Biochemist: This site on an E2 ubiquitin-conjugating enzyme combines greasy helix side chains, a stretch of sheet rich in small residues, and acidic loops. How does a small binder cover the nonpolar parts while satisfying the polar groups around them?

The target sequence is: MSTPARKRLMRDFKRLQQDPPAGISGAPHENNIMLWNAVIFGPDDTPWDGGTFKLTLQFTEDYPNKPPSVRFVSRMFHPNIYADGSICLDILQNQWSPIYDVAAILTSIQSLLCDPNPNSPANSEAARLFSENKREYNRKVREIVEQSWTAD

The starting binder, with 69 residues and two helices, is: EEEEDEDEEDELLEIFRMSLARLERMLDKYAEKGDPKRVRVLRKMLEWFRRQYRKVRERRRRRRRRRRQ

In silico complex, binder last:
């Protein structure tokens, strides 16, 4: 009935509520502790400010030995985020460590918004604008922020 | 087995209560700041959290009725 992954996810949920990172929220589905909904607010004083970006996290019984599958539900425009919402981030791939919990995962993704990795392009147009035309990049990011307010 | 399920449900309900209280405080904070965008999202989040909480509570109620029979 209760498995190590389920017990770890209950601890992660409790820690997330007791010591919440700024601009991060998340909870499992009532019938499936392996499937979570989360929201990341865009950091203050950045082009992402005011953005409210929805994600899903899908865990397996190998958690925390393996990372969850994480996907943005909200439409995104970012060098390291694919059109389907999946994320090119090293800690979700080959740099995963069992010491990372749900709060650490979401915080790392929030940090990625403002600190794109040029070596892991998932969206070539976003990567090009980020490096070559920051003004236009920021304008498209502001459009994405506005879209986040109306997506359900 | 059912006793373990009830213990897990009780823990989940406690954590959801903490989450709801936190989201309500955040809602009040951004309402006072006049930030309608964040208020709108927090209301949707709060509604979703309340629905999860009610479903867990209802499942626990059904389990307890079954034991009494």
């Amino acid at each position: 009935m209760s498995t190590p992954a389920r017990k770890r996810l209950m601890r992660d949920f409790k820690r997330l509520q007791q010591d919440p990172p700024a601009g991060i929220s998340g909870a499992p589905h009532e019938n499936n502790i392996m499937l979570w909904n989360a929201v990341i607010f865009g950091p203050d004083d950045t082009p992402w400010d005011g953005g409210t970006f929805k994600l899903t996290l899908q865990f397996t019984e190998d958690y925390p030995n393996k990372p969850p599958s994480v996907r943005f539900v909200s439409r995104m425009f970012h060098p390291n985020i694919y059109a389907d919402g999946s994320i090119c981030l090293d800690i979700l791939q080959n740099q995963w460590s069992p010491i990372y919990d749900v709060a650490a995962i979401l915080t790392s993704i929030q940090s990625l918004l403002c600190d794109p990795n040029p070596n892991s392009p998932a969206n070539s147009e976003a990567a090009r604008l980020f490096s070559e035309n920051k003004r236009e990049y920021n304008r498209k990011v502001r459009e994405i922020v506005e879209q986040s307010w109306t997506a359900d | 087995e059912e006793e373990e399920d009830e213990d897990e449900e009780d823990e989940l309900l406690e954590i959801f209560r903490m989450s709801l209280a936190r989201l309500e405080r955040m809602l009040d904070k951004y309402a006072e700041k006049g930030d309608p965008k964040r208020v709108r999202v927090l209301r949707k989040m709060l509604e979703w959290f309340r629905r999860q909480y009610r479903k867990v509570r209802e499942r626990r109620r059904r389990r307890r009725r079954r034991r009494r029979q």

Structural biologist: We can take the binder's swaps in turn, comparing each mutant with the current lead, initially the starting design. All structures and binding changes here come from computation, not experiment.

Biochemist: Binder Glu4, in the first helix, grazes target Met1. If we change glutamate 4 to valine, do we lose affinity?

Structural biologist: No, predicted affinity is kept, and the lead is unchanged. Valine makes no lasting contact, and binder Glu1 leaves target Met1, so this edge probably contributes little here.

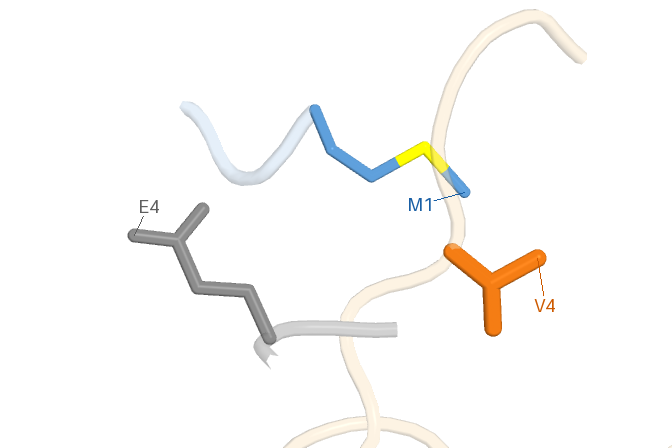
Glutamate 4 to valine near target Met1, with the old side chain gray, the new one orange and target residues blue. The close-ups each come from a single predicted structure, whose polar contacts are dashed; the text follows the consensus of the predictions, so the two can differ.

Biochemist: Binder Leu12 rests against target Met10 and Phe13. Does leucine 12 to isoleucine leave affinity intact?

Structural biologist: No, predicted affinity drops, and no reliable binding arrangement emerges. Isoleucine is just as greasy, but branching beside the backbone may fit this patch poorly.

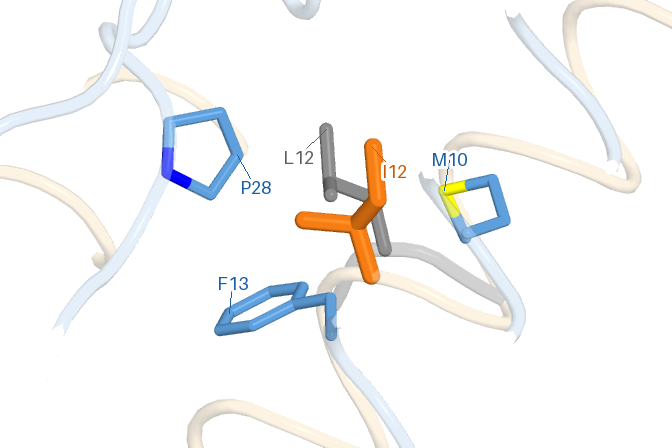
Leucine 12 to isoleucine, with target Met10, Phe13 and Pro28.

Biochemist: In the second helix, binder Val41 touches target Thr52, and Lys55 touches target Glu30. Should valine 41 to histidine with lysine 55 to threonine keep, gain or lose binding?

Structural biologist: It is predicted to lose binding. The complex is too uncertain to read contacts from, and I cannot separate the two swaps.

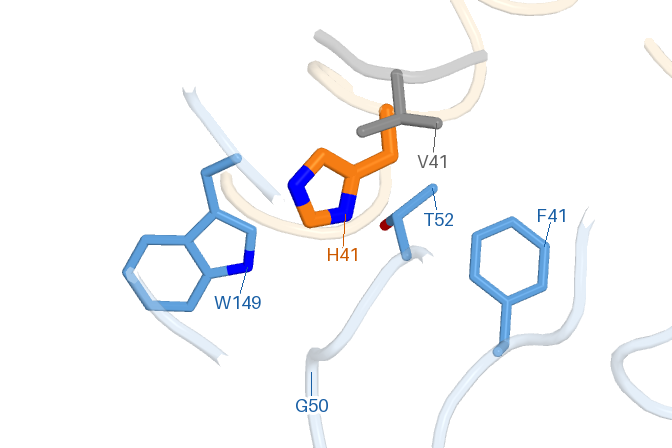
Valine 41 to histidine, with target Phe41, Thr52 and Trp149.

Biochemist: Binder Glu8 forms a salt bridge with target Arg6. What does glutamate 8 to arginine do to affinity?

Structural biologist: It lowers predicted affinity, leaving the binder's placement unclear. Reversing the charge probably turns attraction into repulsion.

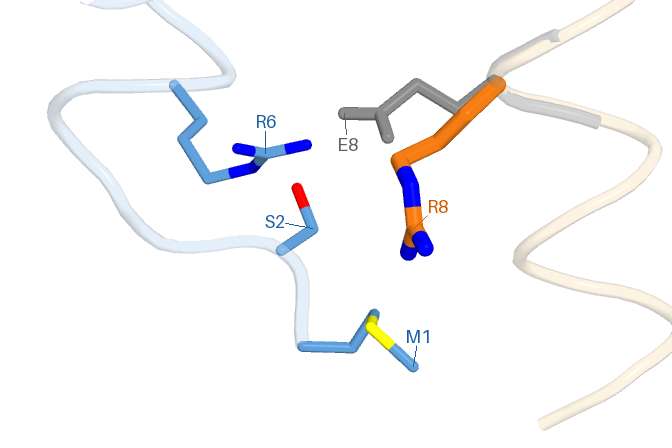
Glutamate 8 to arginine, with target Met1, Ser2 and Arg6.

Biochemist: Binder Met45 lies against target Ser25 and Val39. Does methionine 45 to glutamine reduce the binder's hold?

Structural biologist: No, the predicted hold becomes firmer, and this becomes the current lead. Gln45 hydrogen-bonds to target Ser25 and meets target Phe41, as binder Val41 now does too, although binder Arg38 loses its bridge to target Asp49. An amide probably suits this partly polar sheet by keeping methionine's reach while adding hydrogen bonding.

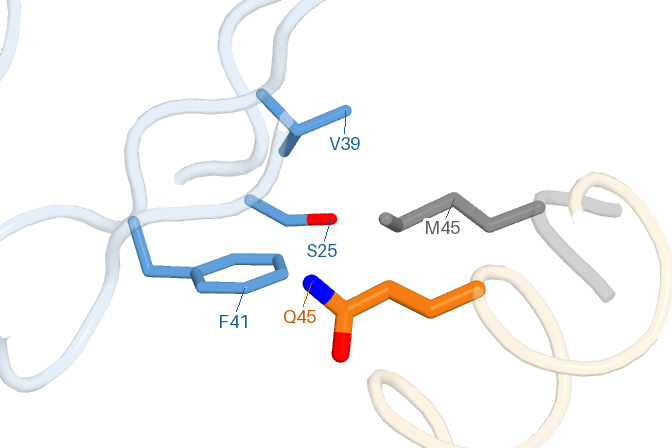
Methionine 45 to glutamine, with target Ser25, Val39 and Phe41.

Biochemist: Binder Phe16 contacts target Phe13 and Ala27, while Arg38 pairs with target Asp44. If we combine phenylalanine 16 to valine with arginine 38 to histidine, do we lose affinity?

Structural biologist: Yes, predicted affinity falls sharply, with no trustworthy complex. Lost aromatic packing or lost charge could be responsible; this pair alone cannot tell us.

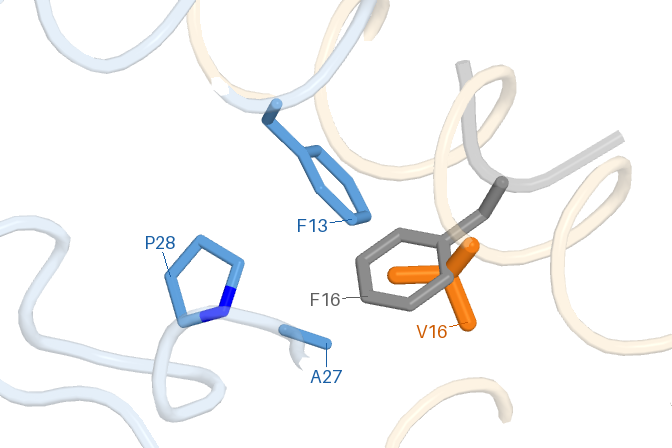
Phenylalanine 16 to valine, with target Phe13, Ala27 and Pro28.

Biochemist: Binder Arg22 hydrogen-bonds to target Gln17, including its backbone, and touches Pro20. Binder Arg59 bonds to the backbone of target Glu30 and touches Asn31. Does arginine 22 to tyrosine with arginine 59 to glutamate leave affinity intact?

Structural biologist: No, predicted affinity drops steeply, and the docking is uncertain. Both swaps remove a guanidinium that donates hydrogen bonds, so either could matter.

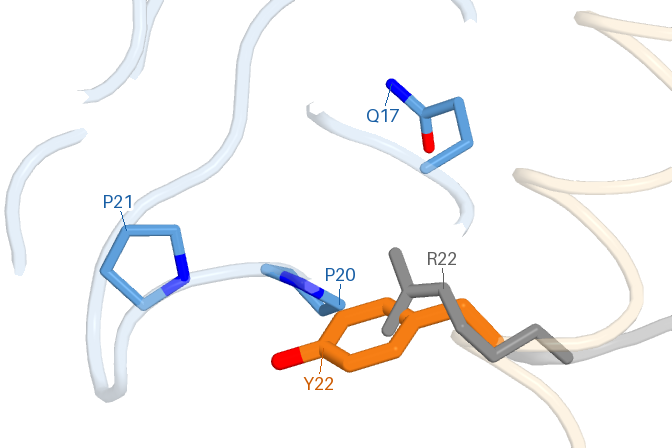
Arginine 22 to tyrosine, with target Gln17, Pro20 and Pro21.

Biochemist: Take the same binder arginine beside target Gln17 and Pro20. Should arginine 22 to leucine, alone, keep, gain or lose binding?

Structural biologist: A large loss is predicted, without a dependable fit. Leucine cannot replace those side-chain hydrogen bonds, suggesting that this position needs a long donor.

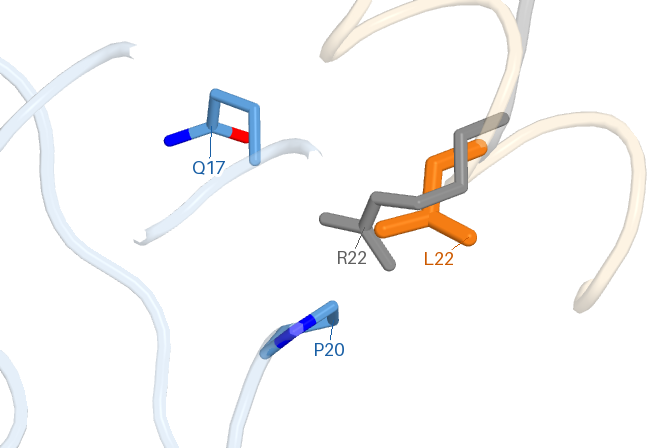
Arginine 22 to leucine, with target Gln17 and Pro20.

Biochemist: Back at binder Phe16, against target Phe13 and Ala27, what does phenylalanine 16 to methionine do to affinity?

Structural biologist: It greatly lowers predicted affinity, and the binder finds no convincing position. A flexible nonpolar chain apparently cannot stand in for a broad, flat ring.

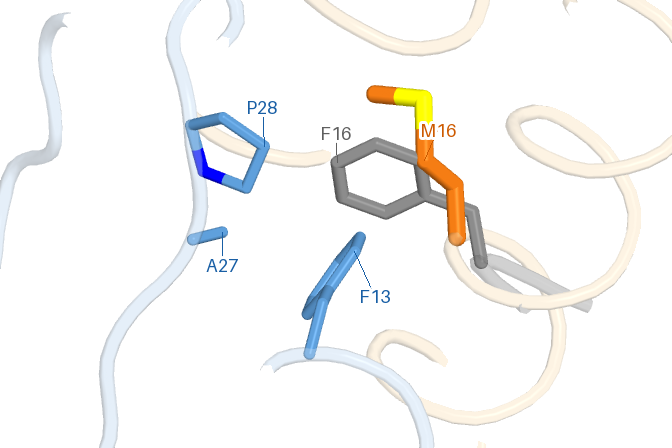
Phenylalanine 16 to methionine, with target Phe13, Ala27 and Pro28.

Biochemist: Binder Arg38 has that bridge to target Asp44. Does arginine 38 to histidine, by itself, reduce the hold?

Structural biologist: No, the predicted hold is essentially unaffected, and we keep the lead. Histidine has no stable partner, so the bridge seems dispensable. That points to valine at binder position 16 as the earlier pair's problem.

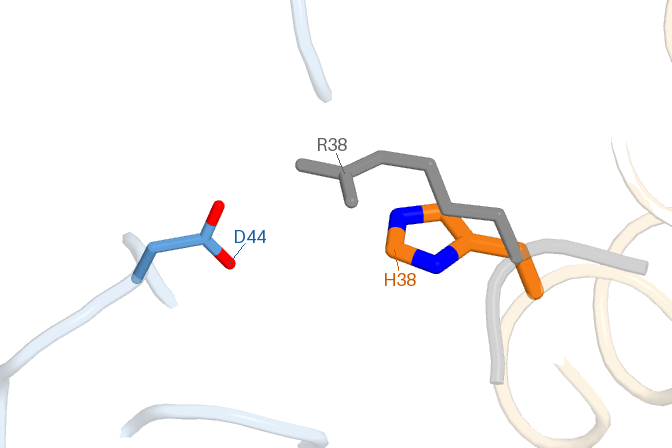
Arginine 38 to histidine, with target Asp44.

Biochemist: Binder Lys37 bridges to target Asp44 and Asp49, and Arg59 meets target Glu30 and Asn31. If we make lysine 37 to proline with arginine 59 to tyrosine, do we lose affinity?

Structural biologist: Yes, predicted affinity falls heavily, and the complex is poorly defined. Proline removes a charge and may disturb the helix, but tyrosine could also contribute.

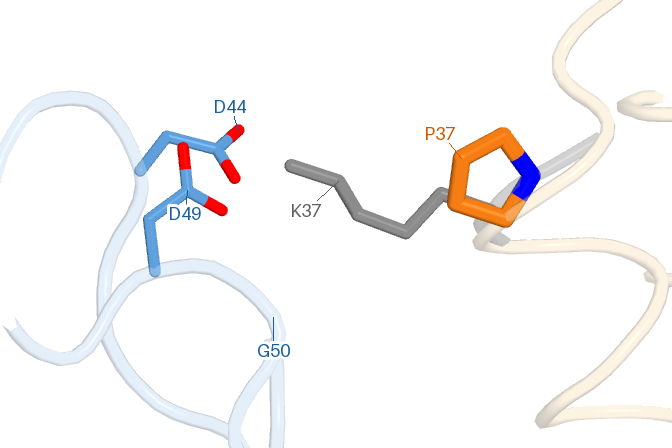
Lysine 37 to proline, with target Asp44, Asp49 and Gly50.

Biochemist: Binder Arg59 still bonds to target Glu30's backbone and touches Asn31. Does arginine 59 to glutamate, alone, leave affinity intact?

Structural biologist: Predicted affinity actually increases, making this the current lead. Glu59 rests against both residues without the hydrogen bond. Binder Leu12 gains target Pro28, and binder Trp48 gains target Ser25 and Ala38. Better seating elsewhere may help, since the local contacts don't explain favoring an acid beside an acid. This also implicates tyrosine at binder position 22 in the earlier loss.

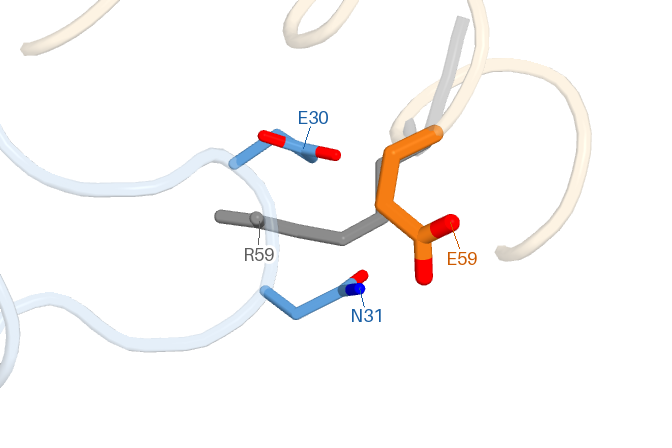
Arginine 59 to glutamate, with target Glu30 and Asn31.

Biochemist: Binder Gln45 bonds to target Ser25 and touches Phe41, while Lys55 lies against target Glu30. Should glutamine 45 to lysine with lysine 55 to arginine keep, gain or lose binding?

Structural biologist: It is expected to lose a great deal, with no credible arrangement. Putting a charge against the sheet may be costly, though neither swap is isolated.

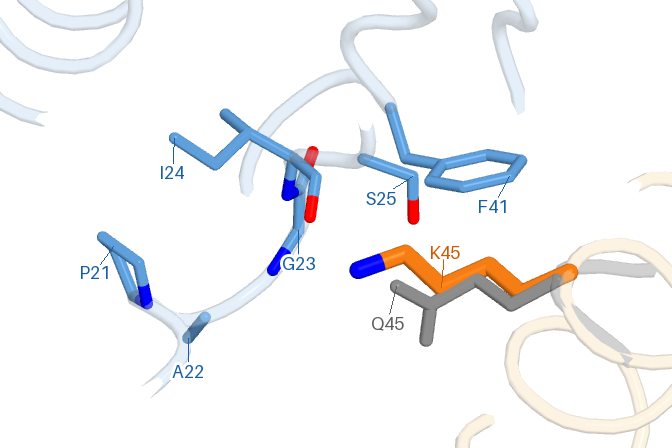
Glutamine 45 to lysine, with target Ile24, Ser25 and Phe41.

Biochemist: Binder Leu12 touches target Met10, Phe13 and Pro28; Phe49 touches target Gln17 and Ser25; Lys55 touches target Glu30. What do leucine 12 to methionine, phenylalanine 49 to threonine and lysine 55 to threonine together do to affinity?

Structural biologist: They raise predicted affinity, and all three enter the current lead. The binder shifts: Met12 contacts target Met10, Phe13 and Ile33, Thr49 only brushes target Ala27, and Thr55 stays against target Glu30. Binder Glu8 trades its bridge to target Arg6 for a hydrogen bond to Ser2. Unbranched methionine may adapt where isoleucine could not, but the credit belongs to the group.

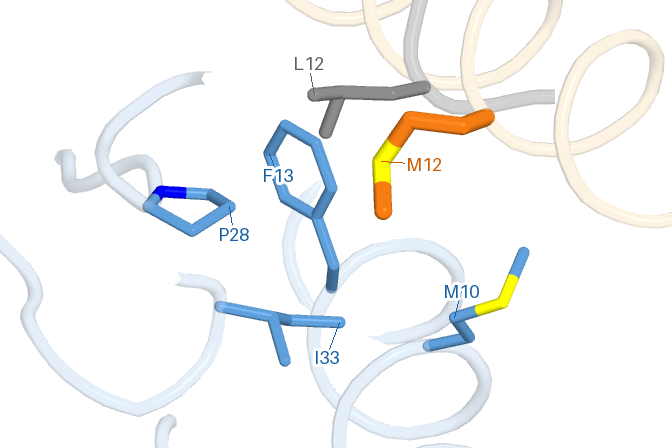
Leucine 12 to methionine, with target Met10, Phe13, Pro28 and Ile33.

Biochemist: Binder Phe16 now sits against target Phe13 and Pro28. Does phenylalanine 16 to leucine reduce the hold?

Structural biologist: Yes, the predicted hold is reduced. Leucine keeps target Phe13 but misses Pro28, and binder Met12 loses target Ile33. A new bridge from binder Glu14 to target Lys14 apparently cannot compensate. As with valine and methionine, the ring's breadth seems to be missed.

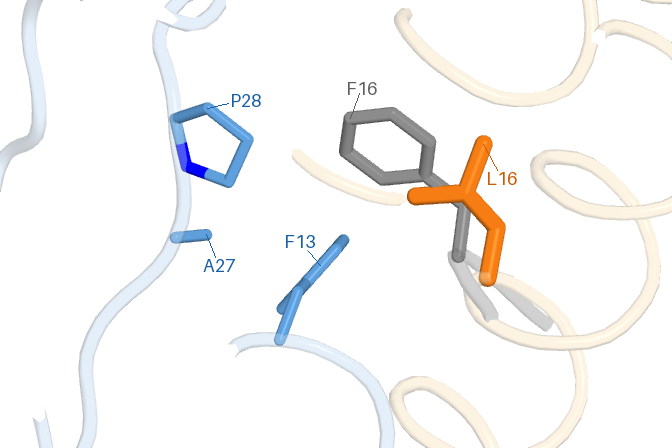
Phenylalanine 16 to leucine, with target Phe13, Ala27 and Pro28.

Biochemist: Binder Met26 skims target Ile24 and Phe41, and Thr55 touches target Glu30. If we make methionine 26 to glutamine with threonine 55 to lysine, do we lose affinity?

Structural biologist: No, we gain predicted affinity, and both swaps join the current lead. Gln26 makes no persistent contact, and the restored Lys55 lies against target Glu30. The binder shifts again, its Glu4 bonding to target Met1's backbone and its Asp5 bridging to target Arg6. Those contacts may help, but I cannot assign them to either swap.

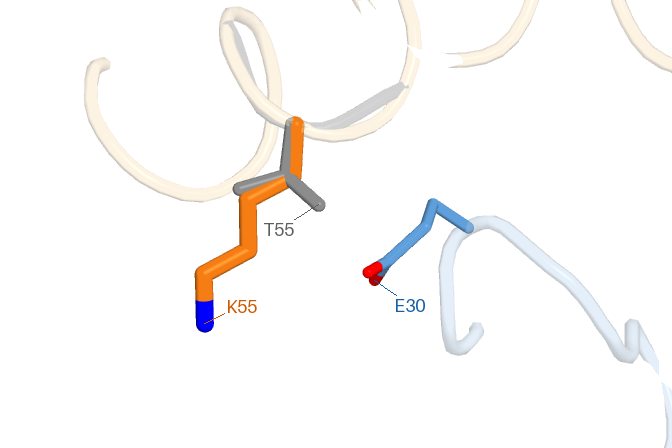
Threonine 55 to lysine, with target Glu30.

Biochemist: Binder Glu32 and Arg67 have no regular target partners. Does glutamate 32 to alanine with arginine 67 to alanine leave affinity intact?

Structural biologist: Yes, predicted affinity is intact, and the lead stands. Both alanines also stay clear of the target, which probably explains it.

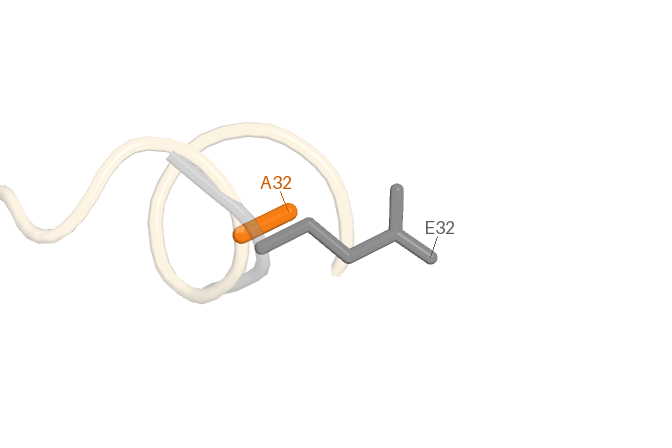
Glutamate 32 to alanine, with no target residue close enough to draw.

Biochemist: Binder Ser19 touches and hydrogen-bonds to target Gln17. Should serine 19 to threonine keep, gain or lose binding?

Structural biologist: It is predicted to lose binding. Threonine keeps those contacts, but binder Arg22 moves from target Gln18 to Pro20 and the backbone of Gln17. The extra methyl may nudge its neighbors, though the contacts offer no clear explanation.

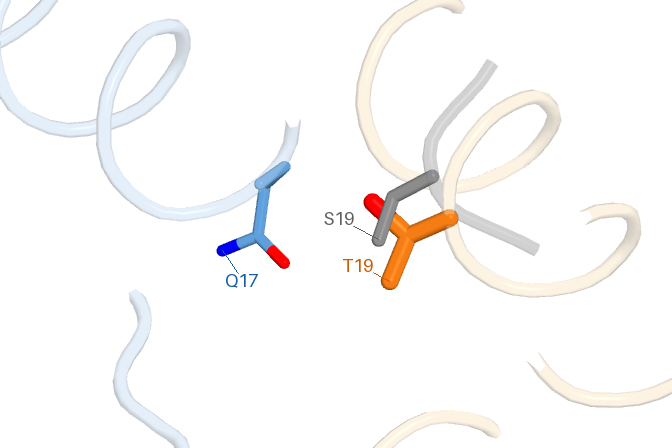
Serine 19 to threonine, with target Gln17.

Biochemist: Binder Val56 leans on target Glu30. What does valine 56 to threonine do to affinity?

Structural biologist: Nothing meaningful; predicted affinity holds steady, and the swap is not carried forward. The similarly shaped threonine only grazes that glutamate, suggesting a minor contact.

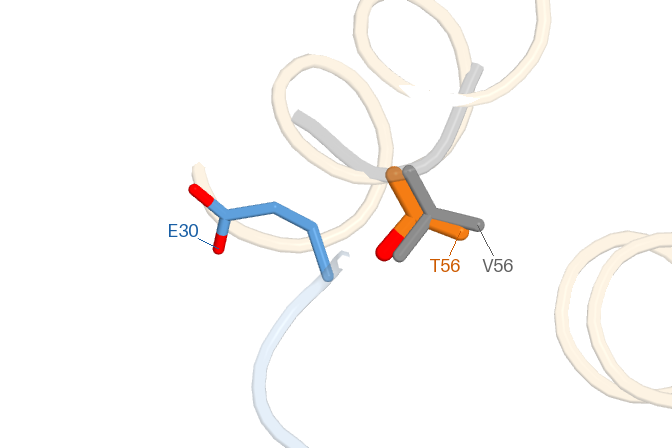
Valine 56 to threonine, with target Glu30.

Biochemist: Which design comes out best overall?

Structural biologist: The current lead, carrying Met12, Gln26, Gln45, Thr49 and Glu59, with Lys55 restored. It is predicted to bind far better than the start, with a confidently modelled interface.

Its sequence is: EEEEDEDEEDEMLEIFRMSLARLERQLDKYAEKGDPKRVRVLRKQLEWTRRQYRKVREERRRRRRRRRQ

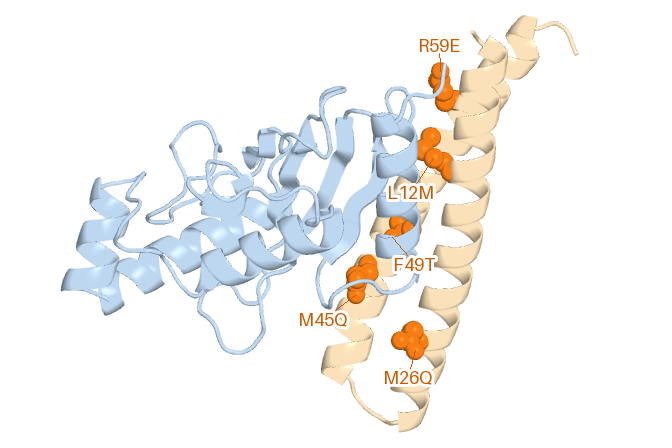
The final complex, with the target pale blue, the binder pale orange and side chains that differ from the start as orange spheres.

Biochemist: So what does this target want from a binder?

Structural biologist: The predictions favor a nonpolar core on the first helix, with binder Met12, Ile15 and especially aromatic Phe16 covering the patch around target Met10 and Phe13. Around it, they favor an acid at binder position 8 facing target Arg6, a small serine at 19 for target Gln17, and arginine at 22 reaching the nearby backbone.

On the second helix, binder Trp48 spreads across the target's sheet, although no mutant tests it. Neutral, polar Gln45 is favored beside it, finally bonding to the backbone of target Ile24, and glutamate is preferred to arginine at binder position 59. Binder positions 32, 38, 56 and 67 tolerate the swaps tried.

The predictions argue against isoleucine at binder position 12, threonine at 19, a positive charge at 8, and giving up either the ring at 16 or the arginine at 22.